Fitting an antibody to the active-site face of thioredoxin

A protein surface made of small side chains, a proline, a methionine and an exposed tryptophan offers few side-chain partners for hydrogen bonds or salt bridges. An antibody must cover these uneven, largely nonpolar shapes without burying polar groups that have nothing to pair with. This is the problem posed by bacterial thioredoxin around its redox-active cysteines.

Target sequence: MPVLVDAWAAWCGPCKMIAPVIDELAAEMAGRVRVAKLNVDENPMTASRYNLRSIPTLLLFKGGREADRIVGVHPKSEISRRLEQLIA

Starting antibody Fv: VH: EVQLVQSGAEVKKPGASVKVSCKASGYTFTKYFMSWVRQAPGQRLEWMGYIDPKSGVTKYNEKFTGRVTITRDTSASTAYMELSSLRSEDTAVYYCARLNLTTTRDTSGSMDYWGQGTLVTVSS VL: DIQMTQSPSSLSASVGDRVTITCRASQDILNFVNWYQQKPGKAPKLLLYYANKLQSGVPSRFSGSGSGTDYTLTISSLQPEDFATYFCQQAYMGPFTFGGGTKVEIK

In silico complex, binder last:
Amino acid sequence: MPVLVDAWAAWCGPCKMIAPVIDELAAEMAGRVRVAKLNVDENPMTASRYNLRSIPTLLLFKGGREADRIVGVHPKSEISRRLEQLIA
Amino acid sequence: EVQLVQSGAEVKKPGASVKVSCKASGYTFTKYFMSWVRQAPGQRLEWMGYIDPKSGVTKYNEKFTGRVTITRDTSASTAYMELSSLRSEDTAVYYCARLNLTTTRDTSGSMDYWGQGTLVTVSS
Amino acid sequence: DIQMTQSPSSLSASVGDRVTITCRASQDILNFVNWYQQKPGKAPKLLLYYANKLQSGVPSRFSGSGSGTDYTLTISSLQPEDFATYFCQQAYMGPFTFGGGTKVEIK
Repeated sequence: MPVLVDAWAAWCGPCKMIAPVIDELAAEMAGRVRVAKLNVDENPMTASRYNLRSIPTLLLFKGGREADRIVGVHPKSEISRRLEQLIA
Repeated sequence: EVQLVQSGAEVKKPGASVKVSCKASGYTFTKYFMSWVRQAPGQRLEWMGYIDPKSGVTKYNEKFTGRVTITRDTSASTAYMELSSLRSEDTAVYYCARLNLTTTRDTSGSMDYWGQGTLVTVSS
Repeated sequence: DIQMTQSPSSLSASVGDRVTITCRASQDILNFVNWYQQKPGKAPKLLLYYANKLQSGVPSRFSGSGSGTDYTLTISSLQPEDFATYFCQQAYMGPFTFGGGTKVEIK
């Protein structure tokens, strides 16, 4: 099952703007995509491993490997489109 | 009745360190982040960093080149800011401020309650 | 870092005047702007948060507006206690940054 990872931090205002969009997508795509959150300040080694240079960043995994990433604030429709591409 | 009470004014020589305390009362200390902000005479406010008192996780402004350390003692409801390798340009009033960075949608990154300020003077 | 440019740097006004202070961010900050009042020798006091939301206990003569890079603090009818310096602060992205301030002086 593909995984969407929402990389965020408390100091990131736009990360909080996209949170409800991510929650909506998680509900709409339940059973097809798993959604997880990564606080980069609490997980600095993981953030470094994936070269998270800016946030918000959405990491898209398929088969346990990063397949795509979405950097910055994007419309729900664009995020949804990329997730559908990953599933297909 | 939220109050933030800071330690008293300090006079330091260049190269020394200073540690300012900020005792919080009137709210649950671990519910809000604590920010440190300084203001040199006649200058704008300058954000130094914050601490999440619940987890102890910090974020610093890189302008201070690793010279700032923010800590807390949750049993004393007290935050601390230590600035090392002091220079004359570090002369400023240092404030603690309660920072609204909860996980709620209405979190604005605003500083709604401030300590009275601590003057730190660095002179040779 | 996001730079916050405030104008004017000072202004003179009379009690009852409408006062407008502007703040420009170096990039879109999506309404993540807060406004503070500071009197000499005192800590700042939060007036408005998230561009236009009024902090509890702040008089309704204070209001905020704007979007994108441009934000405005308005005092609809200046009172004697409003003579102070006003600062904007962005909370869009750390490190959080403040404007240079606008000193409102009695005419």

The prefixes H: and L: mark the antibody's heavy and light chains, each numbered sequentially, and unprefixed residues belong to thioredoxin. Every structure here is computed, and every statement about binding comes from prediction rather than measurement.

In the starting model, H:Y50, H:K59, L:M93 and L:F96 gather around W11. H:F33 and H:L101 lie against A10, while L:L30 and L:F32 meet M17 on the adjoining helix. Each mutant is built on the baseline, the best design so far, and compared with it. The starting Fv is the first baseline.

The first mutant combines L to Y at position H:101 with Y to F at position L:92, and the pair is predicted to be very harmful. In the baseline, H:L101 of CDR-H3 rests on A10, while L:Y92 of CDR-L3 lies against P14 and makes a backbone hydrogen bond with G13. The mutant has no reliable bound model. One change adds bulk and the other removes a hydroxyl, but their effects cannot be separated.

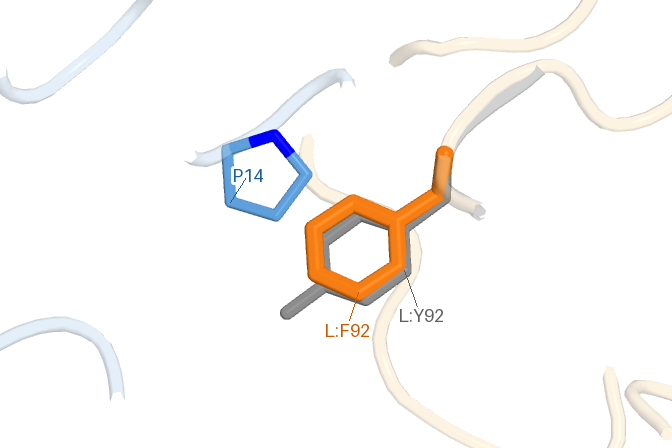
Y to F at L:92 near P14, with the mutant overlaid on the baseline pose; in the close-ups, old side chains are gray, new ones orange and target residues blue. Here and below, any dashes link polar atoms that lie close in one sampled model; a bond that most other predictions lack is treated as absent in the text.

Changing L to W at position L:30 is predicted to be harmless, with no clear gain either. This CDR-L1 leucine contacts M17, and the tryptophan does the same. The larger ring apparently fits but finds nothing new to hold, so the baseline keeps its leucine.

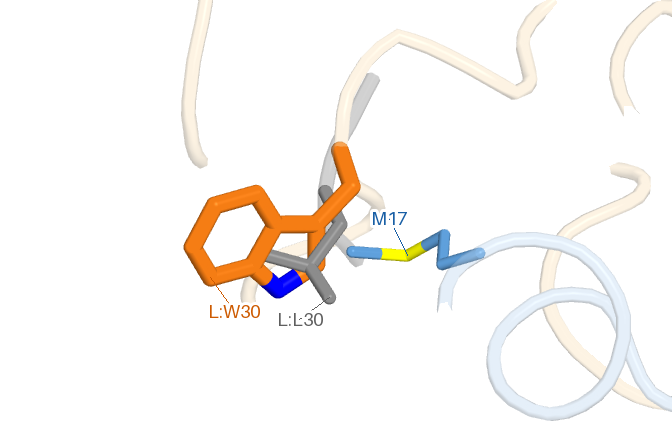
L to W at L:30, beside M17.

L to Y having been paired with a change at L:92 earlier, that light-chain site now changes alone: Y to L at position L:92 is expected to reduce affinity sharply. The tyrosine's contacts with G13 and P14 give way to an uncertain pose. Leucine has the same backbone groups for bonding to G13, so the loss probably comes from the side chain, whose flat ring suits the ring of a proline.

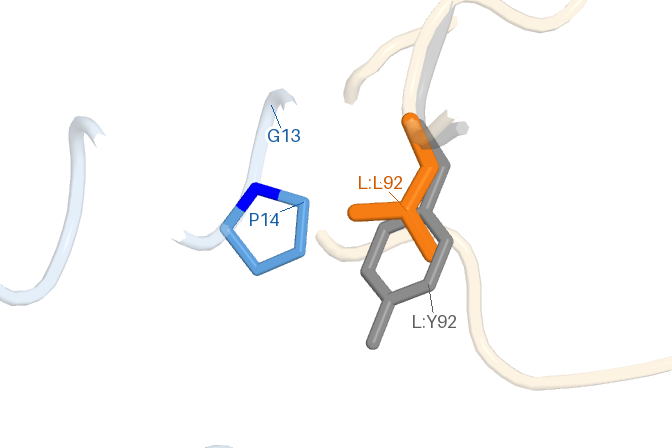
Y to L at L:92 near G13 and P14, overlaid on the baseline pose.

On its own, L to A at position H:101 is expected to hurt badly. The leucine reaches A10, whereas the alanine mutant cannot be placed on the target with confidence. A methyl group may be too short to fill the space beside so small a target residue.

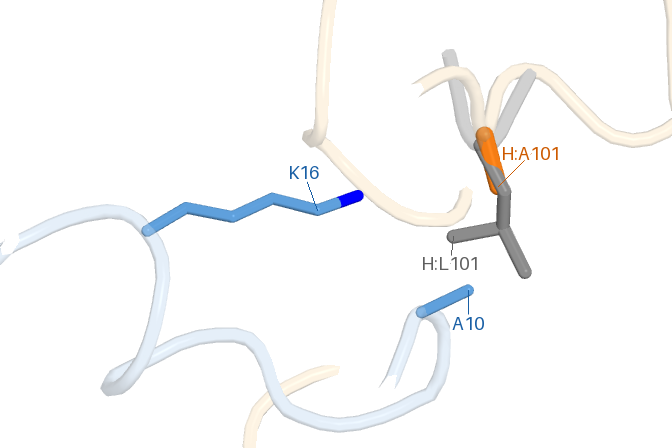
L to A at H:101 near A10 and K16, overlaid on the baseline pose.

Together, Y to F at position H:50 and F to E at position L:96 are predicted to be very harmful. Both original rings, in CDR-H2 and CDR-L3 respectively, lean on W11, and no dependable pose remains. Burying a carboxylate against the indole is a plausible cause, though this mutant does not isolate it.

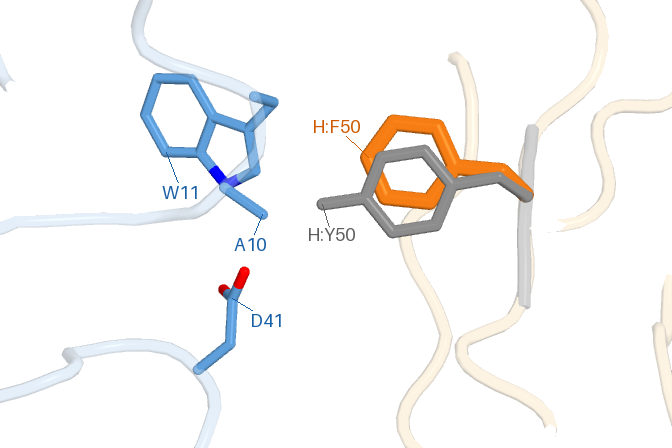
Y to F at H:50 near A10, W11 and D41, overlaid on the baseline pose.

A single change, F to R at position L:96, is expected to reduce affinity. The phenylalanine's contact with W11 is replaced by no clear binding arrangement. Arginine can stack on tryptophan, but its flexible, charged side chain seems a poor substitute for a rigid nonpolar ring here.

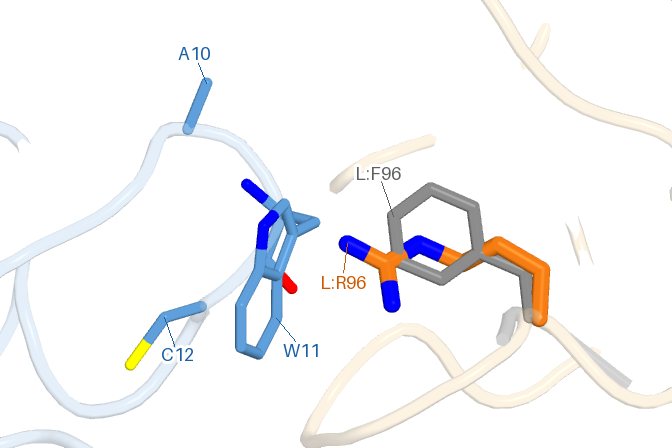
F to R at L:96 near A10, W11 and C12, overlaid on the baseline pose.

Changing G to A at position L:94 is predicted to be helpful. The CDR-L3 glycine makes a backbone hydrogen bond with W11, and the alanine packs against that residue instead. Its methyl group adds nonpolar surface and may also restrain the loop, apparently outweighing the bond. L:A94 enters the baseline.

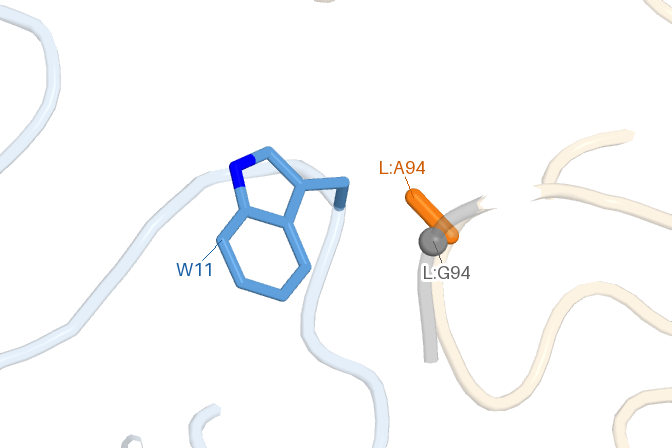
G to A at L:94, beside W11.

With Y to E at position H:50, affinity is expected to fall steeply. The tyrosine lies against W11, but the glutamate mutant has no trustworthy pose. A negative charge is probably unwelcome beside the indole, especially with the acidic D41 and E42 in the vicinity.

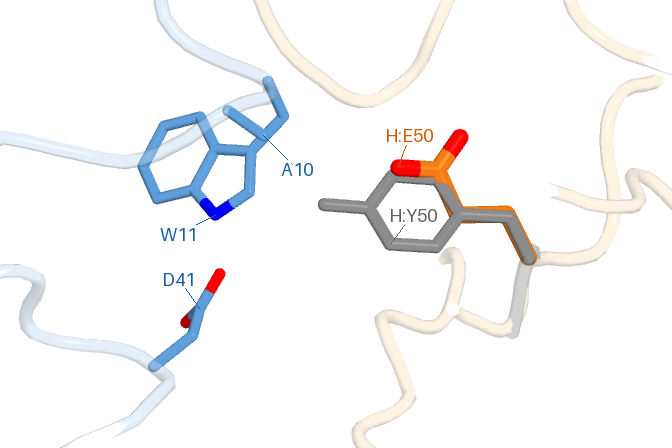
Y to E at H:50 near A10, W11 and D41, overlaid on the baseline pose.

At the same site, Y to L at position H:50 is expected to enhance affinity. Where tyrosine presses on W11, leucine only grazes it, so extra contact does not explain the gain. Set beside the glutamate result, this suggests that the position prefers a nonpolar group and needs no ring. H:L50 is carried forward.

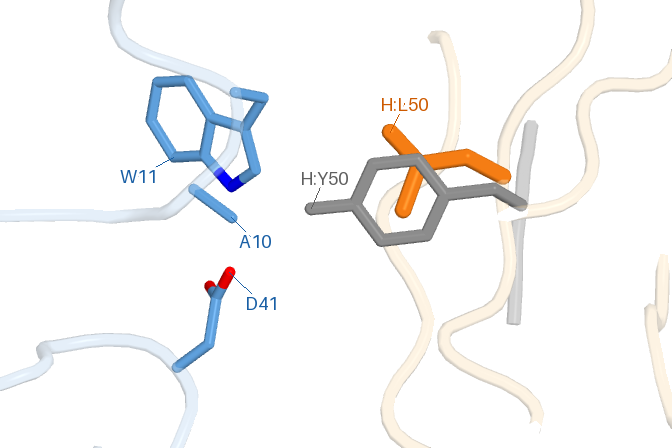
Y to L at H:50, with A10, W11 and D41.

Changing F to I at position L:96 is predicted to be very harmful. The phenylalanine supports W11, and with isoleucine the pose becomes uncertain. Since arginine also fares poorly here, and isoleucine carries no charge, the likely requirement is the shape and reach of the aromatic ring.

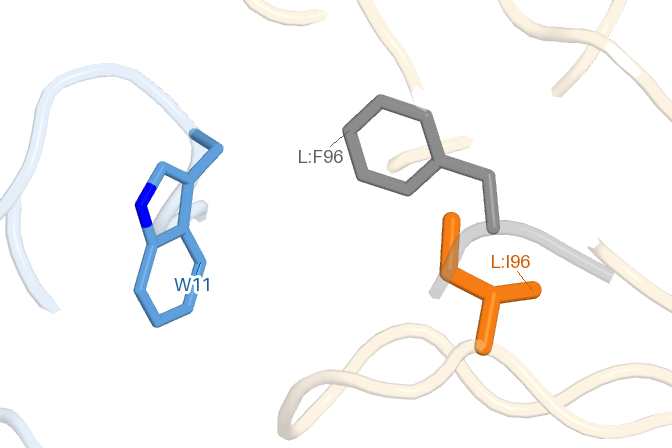
F to I at L:96, beside W11.

The change L to P at position H:101 is expected to hurt. In this baseline the leucine touches both A10 and W11, while proline makes no consistent contact and the antibody shifts. H:F33 and H:L50 settle against W11 and H:T102 against K16, but L:M93 leaves W11 and C12, and L:Y92 loses its backbone bond to G13. Like alanine, proline may lack the reach needed here.

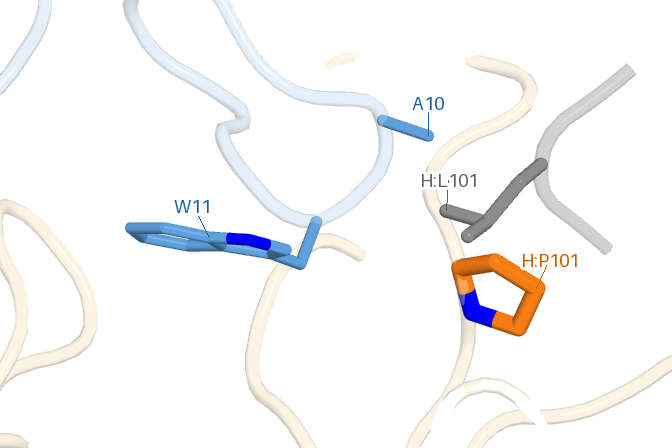
L to P at H:101, with A10 and W11.

Two CDR-H3 changes, T to P at position H:107 and G to I at position H:109, are together expected to help. The threonine touches K16, and the proline covers both K16 and M17. The glycine has no lasting contact, whereas isoleucine reaches W11 and K16. Although H:L101 leaves A10, the loop now offers more nonpolar surface, which suits the indole, the methionine and the hydrocarbon part of the lysine. Neither change can be credited alone, and both join the baseline.

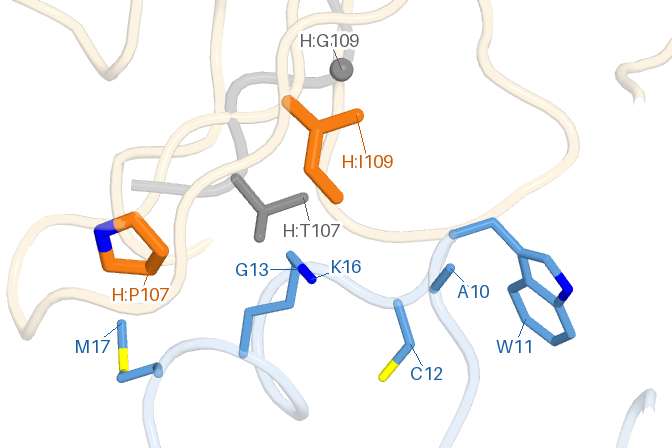
T to P at H:107 and G to I at H:109, with A10, W11, C12, G13, K16 and M17.

On this baseline, L to W at position L:30 is predicted to be very harmful. The leucine now only brushes M17 and V73, and the tryptophan sits against M17. That contact does not account for the loss, although crowding is possible now that H:P107 also meets M17. A change that is neutral in one background need not be neutral in another, and this mutant is set aside.

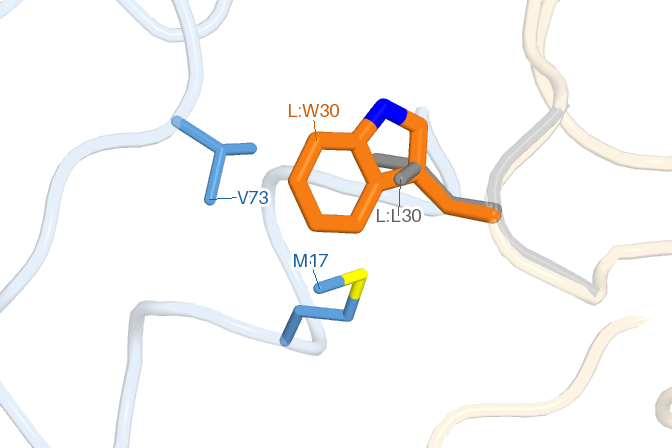
L to W at L:30, with M17 and V73.

Affinity is expected to drop sharply with F to Y at position L:32. Either ring covers G13, P14 and M17 from CDR-L1, but with tyrosine the pose moves. H:F33 and H:L50 gain contact with W11, L:M93 trades W11 for S54, and H:D52 moves away from the like-charged E42, while L:Y92 loses its bond to G13. The added hydroxyl may have neither room nor a partner on this nonpolar patch.

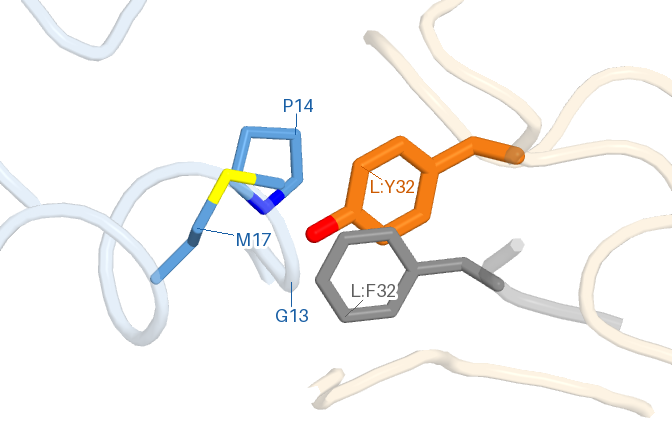
F to Y at L:32, with G13, P14 and M17.

Pairing T to P at position H:102 with L to W at position L:30 is expected to enhance affinity. The CDR-H3 threonine scarcely reaches K16, whereas proline nestles against A10, W11, G13 and K16. The tryptophan rests on V73, which the leucine only brushes. The pose shifts, bringing H:F33 and H:L50 onto W11 and H:T104 onto P20, and parting H:D52 from E42. The L:Y92 bond to G13 and the L:M93 contact with W11 are lost.

Much of this rearrangement also occurs with tyrosine at L:32, so it is not beneficial in itself. Because the tryptophan alone is predicted to hurt this same baseline, the proline probably supplies the gain or lets the tryptophan fit, though it is not tested alone. Both changes are kept.

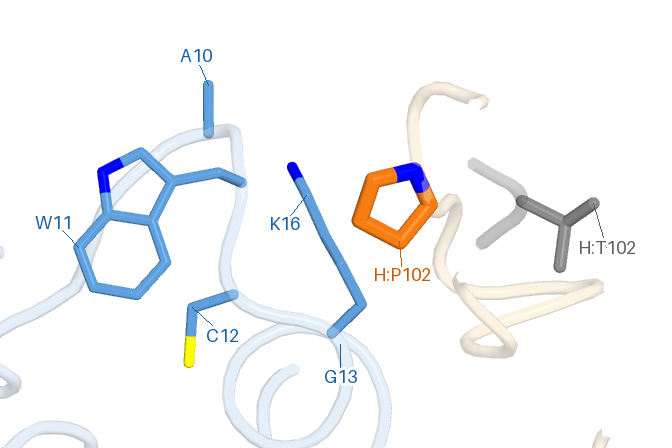
T to P at H:102 with A10, W11, C12, G13 and K16, the previous binder overlaid on the new pose.

Changing Y to W at position L:92 is predicted to be very harmful. The tyrosine now lies on P14 and V73 and hydrogen bonds to the V73 backbone, presumably through its hydroxyl. Tryptophan keeps the packing and adds M17, but loses the bond. H:P107 also leaves K16, L:W30 leaves V73 and L:Y50 leaves M17, suggesting that the larger ring unsettles its neighbors. The tyrosine stays.

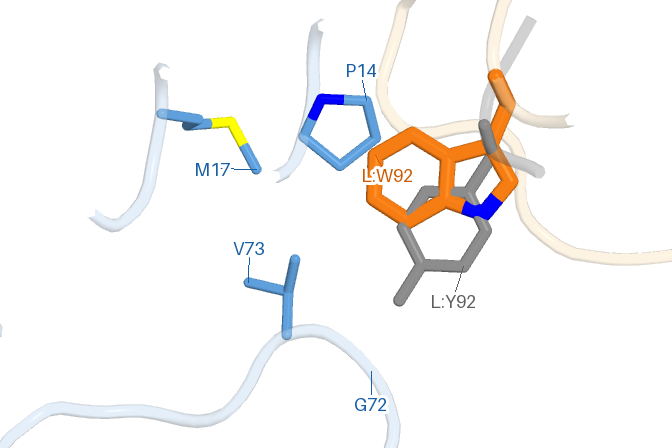
Y to W at L:92, with P14, M17, G72 and V73.

The best design overall carries H:L50, H:P102, H:P107, H:I109, L:W30 and L:A94. Its interface is modelled with confidence, and its predicted binding is far better than that of the starting Fv.

Final sequence: VH: EVQLVQSGAEVKKPGASVKVSCKASGYTFTKYFMSWVRQAPGQRLEWMGLIDPKSGVTKYNEKFTGRVTITRDTSASTAYMELSSLRSEDTAVYYCARLNLPTTRDPSISMDYWGQGTLVTVSS VL: DIQMTQSPSSLSASVGDRVTITCRASQDIWNFVNWYQQKPGKAPKLLLYYANKLQSGVPSRFSGSGSGTDYTLTISSLQPEDFATYFCQQAYMAPFTFGGGTKVEIK

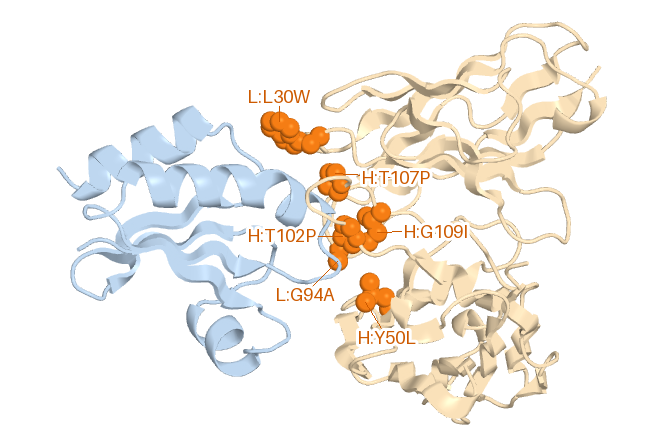
The final complex, with thioredoxin pale blue, the antibody pale orange and side chains that differ from the start as orange spheres.

For this target, the predictions favor a close nonpolar enclosure of W11, with phenylalanine at L:96, leucine at H:50 and alanine at L:94, joined by H:F33, H:K59 and H:I109. Along the helix from G13 to M17, they favor phenylalanine at L:32 and compact CDR-H3 side chains, namely prolines at H:102 and H:107, each supported only as part of a paired change. At L:92 they favor tyrosine, which can both cover P14 and bond to the V73 backbone. Leucine remains the best residue tried at H:101, though it has no direct contact in the final model, and tryptophan at L:30 appears in an improved design only alongside H:P102.

The predictions argue against charged replacements at H:50 or L:96, a branched aliphatic group at L:96, alanine or proline at H:101, a hydroxyl at L:32, and leucine or tryptophan at L:92. They favor side chains whose shape fits the current pose over simply adding hydrophobic bulk.